Scientist: The target is F420-dependent glucose-6-phosphate dehydrogenase: MRFSINIPNFGDFADARTVASVAAAAEQEGWDALFLWDHVVHDKETRRGQPFGDPWMLLTAAALATSTLKLGTLVTAVPRRRPEHLARQVATLDALSGGRVIFGAGLGGPIQDEFGSFGEPTDPVVLAERLDESLGLLDRYWSGNPVDHNGKHYQARDVTLLPATVQQPRPPVWLAAVWPNRRPVRRAARWDGIAPLFKNATHGVVPAAEDVRDVVSYTRKSGAGEKFDFVVGGRTPGDPARARDLIAPLAEAGATWWDERQLSTTSDIDRLEPTLRRISQGPPRGVD

The starting design is a minibinder of 63 residues: MTIIEFIHTMPNDMPKEEALSRLKKHVKENPSDPDFEPKDAIDFLEFQMDQGKPIYFIFLMMF

This is the structural model for those sequences.
Amino acid sequence: MRFSINIPNFGDFADARTVASVAAAAEQEGWDALFLWDHVVHDKETRRGQPFGDPWMLLTAAALATSTLKLGTLVTAVPRRRPEHLARQVATLDALSGGRVIFGAGLGGPIQDEFGSFGEPTDPVVLAERLDESLGLLDRYWSGNPVDHNGKHYQARDVTLLPATVQQPRPPVWLAAVWPNRRPVRRAARWDGIAPLFKNATHGVVPAAEDVRDVVSYTRKSGAGEKFDFVVGGRTPGDPARARDLIAPLAEAGATWWDERQLSTTSDIDRLEPTLRRISQGPPRGVD
Amino acid sequence: MTIIEFIHTMPNDMPKEEALSRLKKHVKENPSDPDFEPKDAIDFLEFQMDQGKPIYFIFLMMF
Repeated sequence: MRFSINIPNFGDFADARTVASVAAAAEQEGWDALFLWDHVVHDKETRRGQPFGDPWMLLTAAALATSTLKLGTLVTAVPRRRPEHLARQVATLDALSGGRVIFGAGLGGPIQDEFGSFGEPTDPVVLAERLDESLGLLDRYWSGNPVDHNGKHYQARDVTLLPATVQQPRPPVWLAAVWPNRRPVRRAARWDGIAPLFKNATHGVVPAAEDVRDVVSYTRKSGAGEKFDFVVGGRTPGDPARARDLIAPLAEAGATWWDERQLSTTSDIDRLEPTLRRISQGPPRGVD
Repeated sequence: MTIIEFIHTMPNDMPKEEALSRLKKHVKENPSDPDFEPKDAIDFLEFQMDQGKPIYFIFLMMF
């Protein structure tokens, strides 16, 4: 099992030097990855006046501060970004990091705040179509081969984007889902991994092993390959033995990554000190 | 009609009890769905509405 640190792109973590320090600490303490969110305003009623950083810019600071740590989003709001621009951001970070990128993708939300506030489409069907079309384009752009595309939402006329990604055939692509919704899970099964939330779990709450088994079973039935990643997460205690006891049933259920989180319902979510304290306690190795 | 299509027909401000009653009837008349086990759809709708989420927000989560 692999272990990641999860931080939002707002509050204390809007600052690139802070994100670089978090990344260096996570690598030093033996964590396998750092993942950022991708919000612009996120719940603008309660977060009014908070700073937000761009996660792809923040990740460049993390890349320069580390040599082995995997870096990515969990997740990028793909329909909010131009596919050709996003393709270049990802390829640039993949090159800078020497092939350490993991690309977590989703629709984005809350939709009214993140899209409606900017006059963008708010129809979930439109956003889902844009996500699927963009993912196909990203895969082609990352190859460095010429692209001709005439899709419902996007066009490309004899476009070659260089450099190609360092990772072959591409960086790993993980898709967000909210179980038990099966349509997003079927999307994810066509890629490299799934990062599910569960109907009864808030960000940072440890999921039930039964729910993990159910999403793993359905994802495999939907055609997920042998090298597919199942990414679950929550908040664990600092004591390694207690943390292992919480995570071991989830590893047995088929989870391949544990994504360490703060509770989104508390002030710990956007504050540096609680996250640095958890990092310093190290990943709960030995759950396999 | 799929469960996703059926939920999309509901007004955003539909009261929880009416939304659940209509969905239970739809599921009884349509026992197979490509996107849900029918019990899971009912439980999901009930849980999310208990959290104060309107129909359109819940519809988003299905994509």

Where do they meet?

Colleague: The binder's fourth helix lies against a largely nonpolar target patch around L107, I111, P124 and V125. Its third helix reaches target V178, P180, K199 and N200, and the preceding loop brings acidic side chains to target R182, R183 and R186. All structures and binding effects here are model predictions, so experiments might show something different.

Scientist: Does the binder bind worse after L60I than the starting design does?

Colleague: Yes, it is predicted to bind worse. Binder L60 nestles against target L107, I111 and P124, while the variant has no reliably modelled pose. Isoleucine is similarly hydrophobic but branches nearer the backbone, so its shape may fit this design less well. Leucine stays.

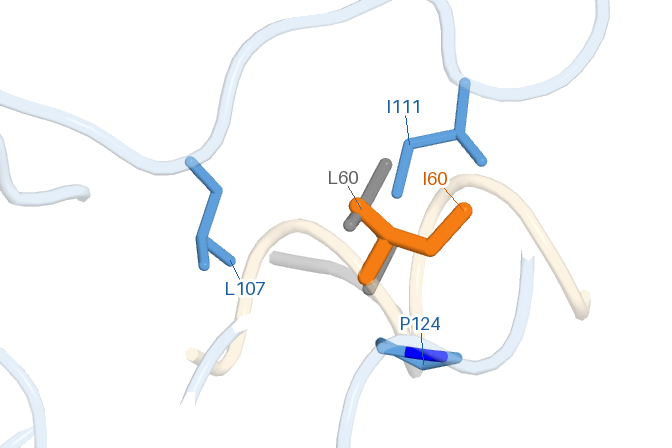
L60I beside target L107, I111 and P124, with the old side chain gray, the new one orange and target residues blue. The close-ups each come from a single predicted structure, whose polar contacts are dashed; some don't hold up in repeat predictions, and the text doesn't count them.

Scientist: Tell me whether F59W affects binding.

Colleague: It seems to: predicted binding weakens. Binder F59, on the fourth helix, rests against target P124 and V125. With tryptophan, the binder cannot be placed with confidence. The larger ring may be hard to accommodate, and the starting design remains ahead.

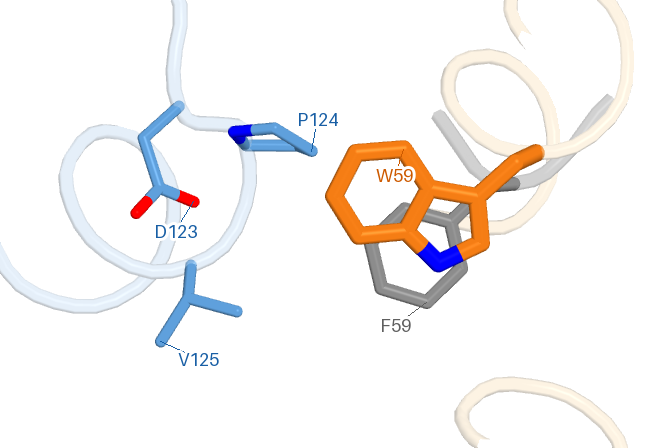
F59W with target D123, P124 and V125.

Scientist: True or false: relative to the starting design, F59L would favor binding.

Colleague: True, and the predicted gain is large. Leucine keeps the contact with target P124 but gives up V125. Elsewhere, binder H8 now meets target V125 and hydrogen-bonds to D123, while binder D40 loses its packing against target P180. A smaller side chain may let the first helix settle against the target. This becomes the best design so far.

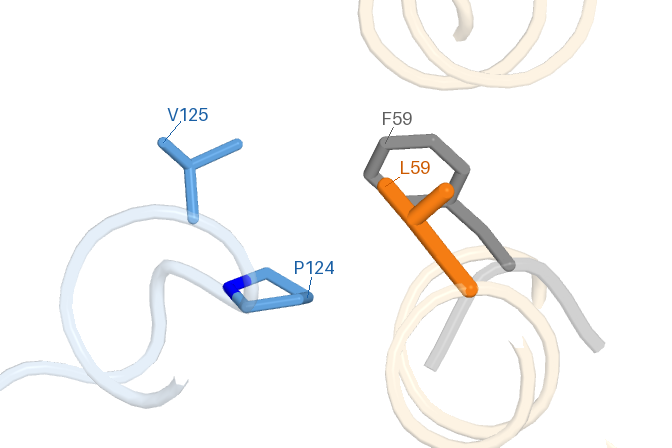
F59L with target P124 and V125.

Scientist: Is binding worse if F47V is added to that design?

Colleague: No, it is predicted to be about the same. Binder F47, on the third helix, lies against target K199 and N200, which valine only grazes. Binder Q48 gains a hydrogen bond to the backbone of target K199, perhaps offsetting the lost packing. The mutation is not carried forward.

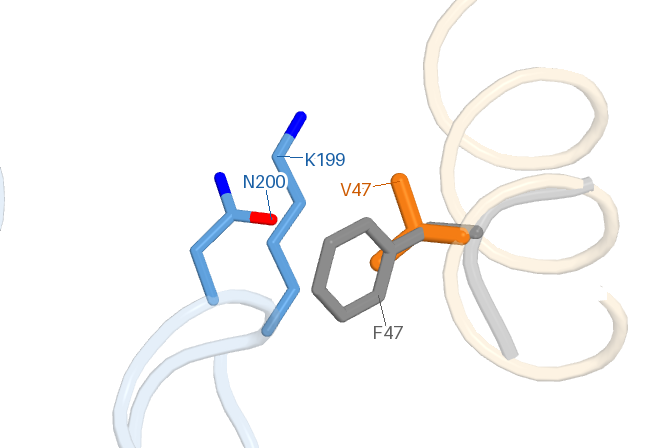
F47V with target K199 and N200.

Scientist: Does I4Y change how the binder binds?

Colleague: It seems to: modelled binding weakens sharply. Either side chain at this first-helix position packs against target R183, and binder Q48 again gains its bond to the target K199 backbone. Those contacts don't explain the loss, though the bulk of tyrosine could be a poor fit. I4 stays.

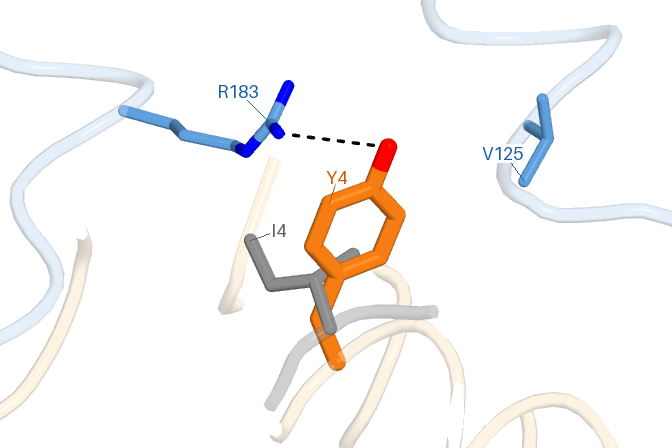
I4Y with target V125 and R183.

Scientist: True or false: L60V would improve on the best design so far.

Colleague: False; predicted binding is essentially unchanged, so L60 stays. In this design, leucine touches target L107, I111, P124 and L127, and valine keeps all but L127. Valine branches near the backbone just as isoleucine does, so branching alone cannot explain the L60I result. That variant also has F59, which makes the comparison indirect.

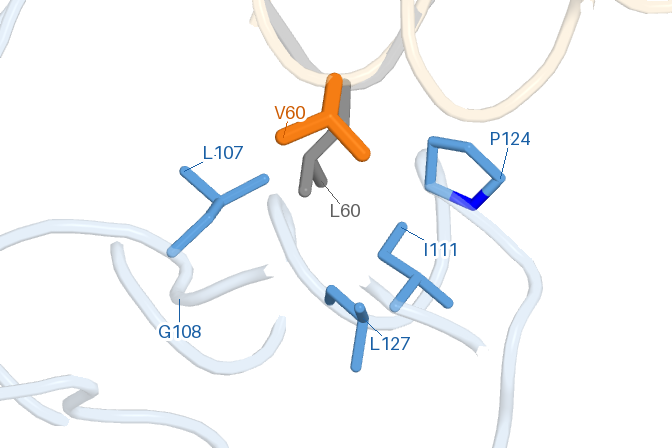
L60V with target L107, G108, I111, P124 and L127.

Scientist: Does M62K make a worse binder than the best design so far?

Colleague: Yes, a far worse one in the prediction. Binder M62, at the end of the fourth helix, only brushes target N181, R183 and P184, and the lysine variant has no dependable pose. A positive charge may be unwelcome so near the target's arginines. Methionine is retained.

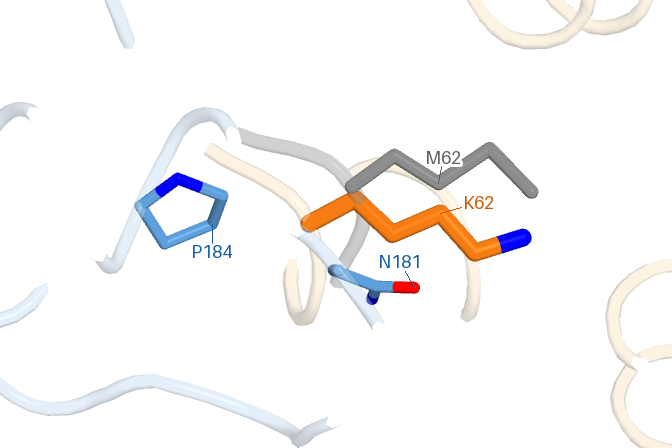
M62K with target N181 and P184.

Scientist: Tell me whether P34W has any effect on binding.

Colleague: It appears to: computed binding is much weaker. Binder P34 sits in a loop and hydrogen-bonds through its backbone to target R186. The variant's placement is uncertain, but proline's rigidity plausibly shapes the loop for that bond and for the salt bridges from binder D35 to target R183 and R186. Proline stays.

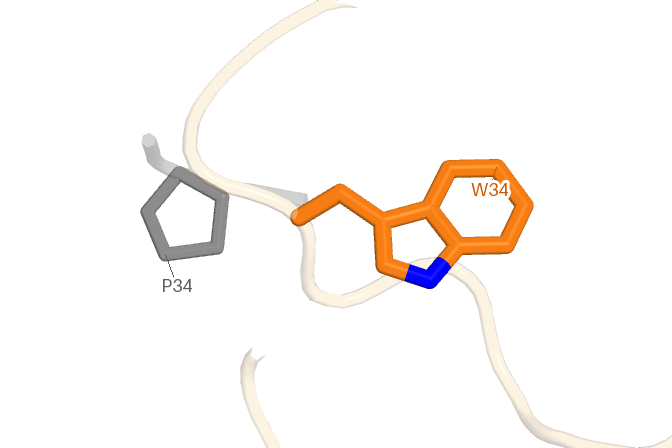
P34W laid onto the earlier design's pose, with no target residue close enough to be drawn.

Scientist: True or false: L59M would favor binding relative to the best design so far.

Colleague: False; binding is expected to be about the same, and L59 is kept. Both side chains pack against target P124. Taken with the phenylalanine and tryptophan results, this suggests that the position suits a medium-sized hydrophobic chain better than an aromatic ring.

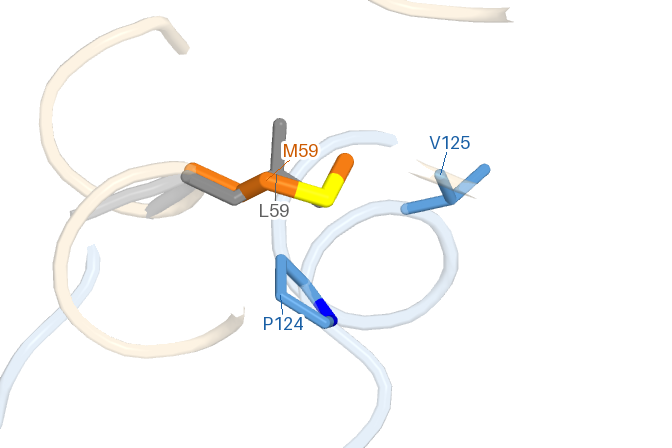
L59M with target P124 and V125.

Scientist: Is the binder worse after H8N?

Colleague: Yes, its predicted binding falls below that of the best design so far. Binder H8, on the first helix, hydrogen-bonds to target D123 and packs against both D123 and V125. Asparagine loses the bond and scarcely reaches V125. Although it can form hydrogen bonds, it is probably too short to do histidine's job here. H8 stays.

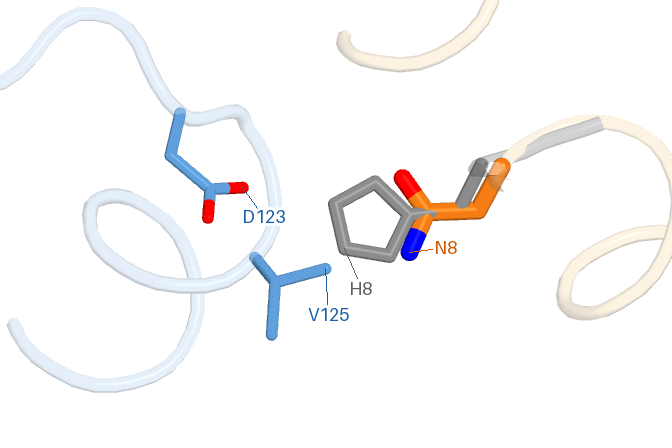
H8N with target D123 and V125.

Scientist: Does M62S affect binding?

Colleague: It seems to: binding weakens in the model. Serine replaces methionine's light contacts with a hydrogen bond to target N181. Target R182 also gains a backbone-to-backbone bond with binder D35 and packing from binder E37, so the contacts don't account for the decline. Since lysine also fares worse, methionine may help through its nonpolar character or by supporting the binder's fold. It is kept.

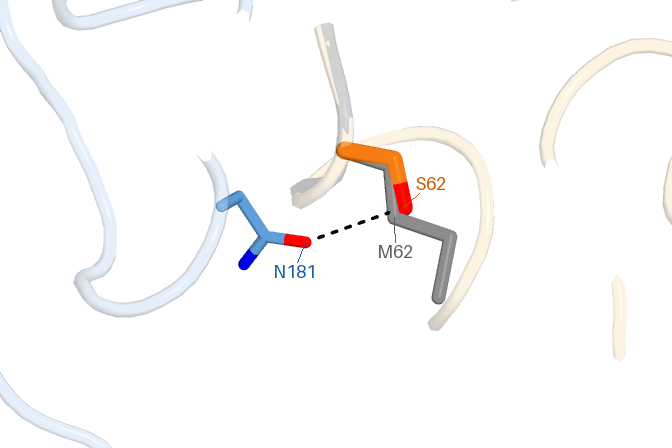
M62S with target N181.

Scientist: True or false: relative to the best design so far, F57D would favor binding.

Colleague: True, predicted binding improves. Binder F57, on the fourth helix, has no consistent contact with the target. Aspartate packs against target P110 and hydrogen-bonds to the backbone of I111. A carboxylate is a good partner for a backbone NH, so it probably adds an anchor beside the nonpolar patch. F59L/F57D is now the best design so far.

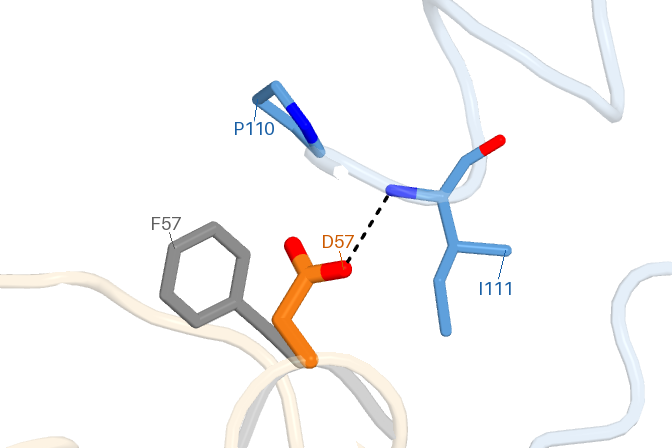
F57D with target P110 and I111.

Scientist: Does that design bind worse with Y56N added?

Colleague: No, it is predicted to bind about as well. Tyrosine and asparagine at this fourth-helix position both lie against target P124, suggesting that the contact needs no aromatic ring. With nothing gained, Y56 stays.

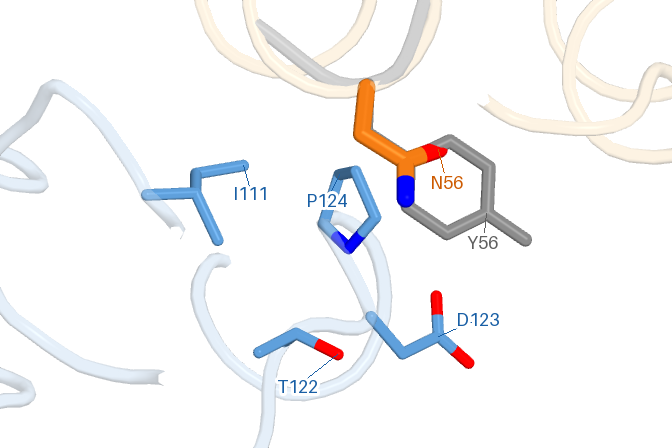
Y56N with target I111, T122, D123 and P124.

Scientist: Tell me whether D43K makes a difference to binding.

Colleague: It doesn't appear to in the prediction. Binder D43, on the third helix, makes only glancing contact with target K199, and lysine finds no lasting partner on the target. The position is probably too peripheral for the charge reversal to matter. D43 is kept.

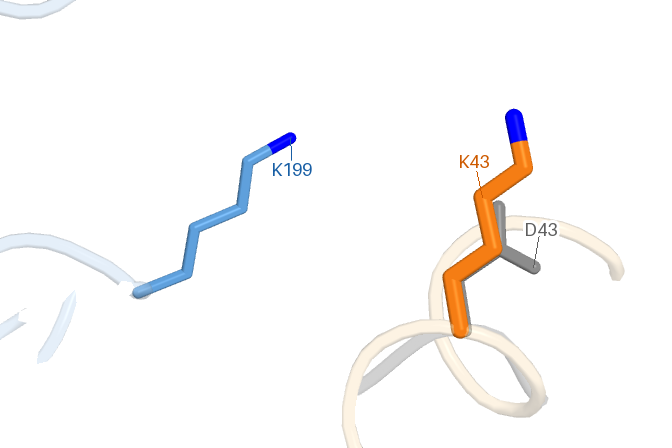
D43K with target K199.

Scientist: Which design is best overall?

Colleague: F59L/F57D, which is predicted to bind far better than the start and has a confidently modelled interface. Its sequence is: MTIIEFIHTMPNDMPKEEALSRLKKHVKENPSDPDFEPKDAIDFLEFQMDQGKPIYDILLMMF

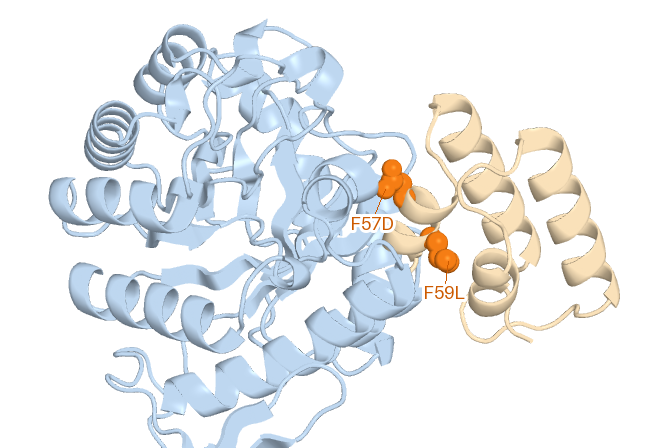
The whole final complex, with the target pale blue, the binder pale orange and the F59L/F57D side chains as orange spheres.

Scientist: So what does this target want from a binder?

Colleague: The predictions favor leucine or methionine at binder position 59, against target P124, and leucine or valine at 60, against target L107, I111 and P124. Around that core they favor well-placed polar groups: binder H8 for target D123, and binder D57 for the backbone of target I111. They also favor keeping the binder's I4, P34 and M62.

Binder D35 pairs with the target's arginines, binder F44 and F63 supply aromatic packing, and binder M61 bonds through its backbone to target N181, although no variant tests these. Binder positions 43, 47 and 56 tolerate the mutations tried. The predictions argue against aromatic rings at 59, tyrosine at 4, tryptophan at 34, asparagine at 8, lysine or serine at 62 and, at least alongside F59, isoleucine at 60.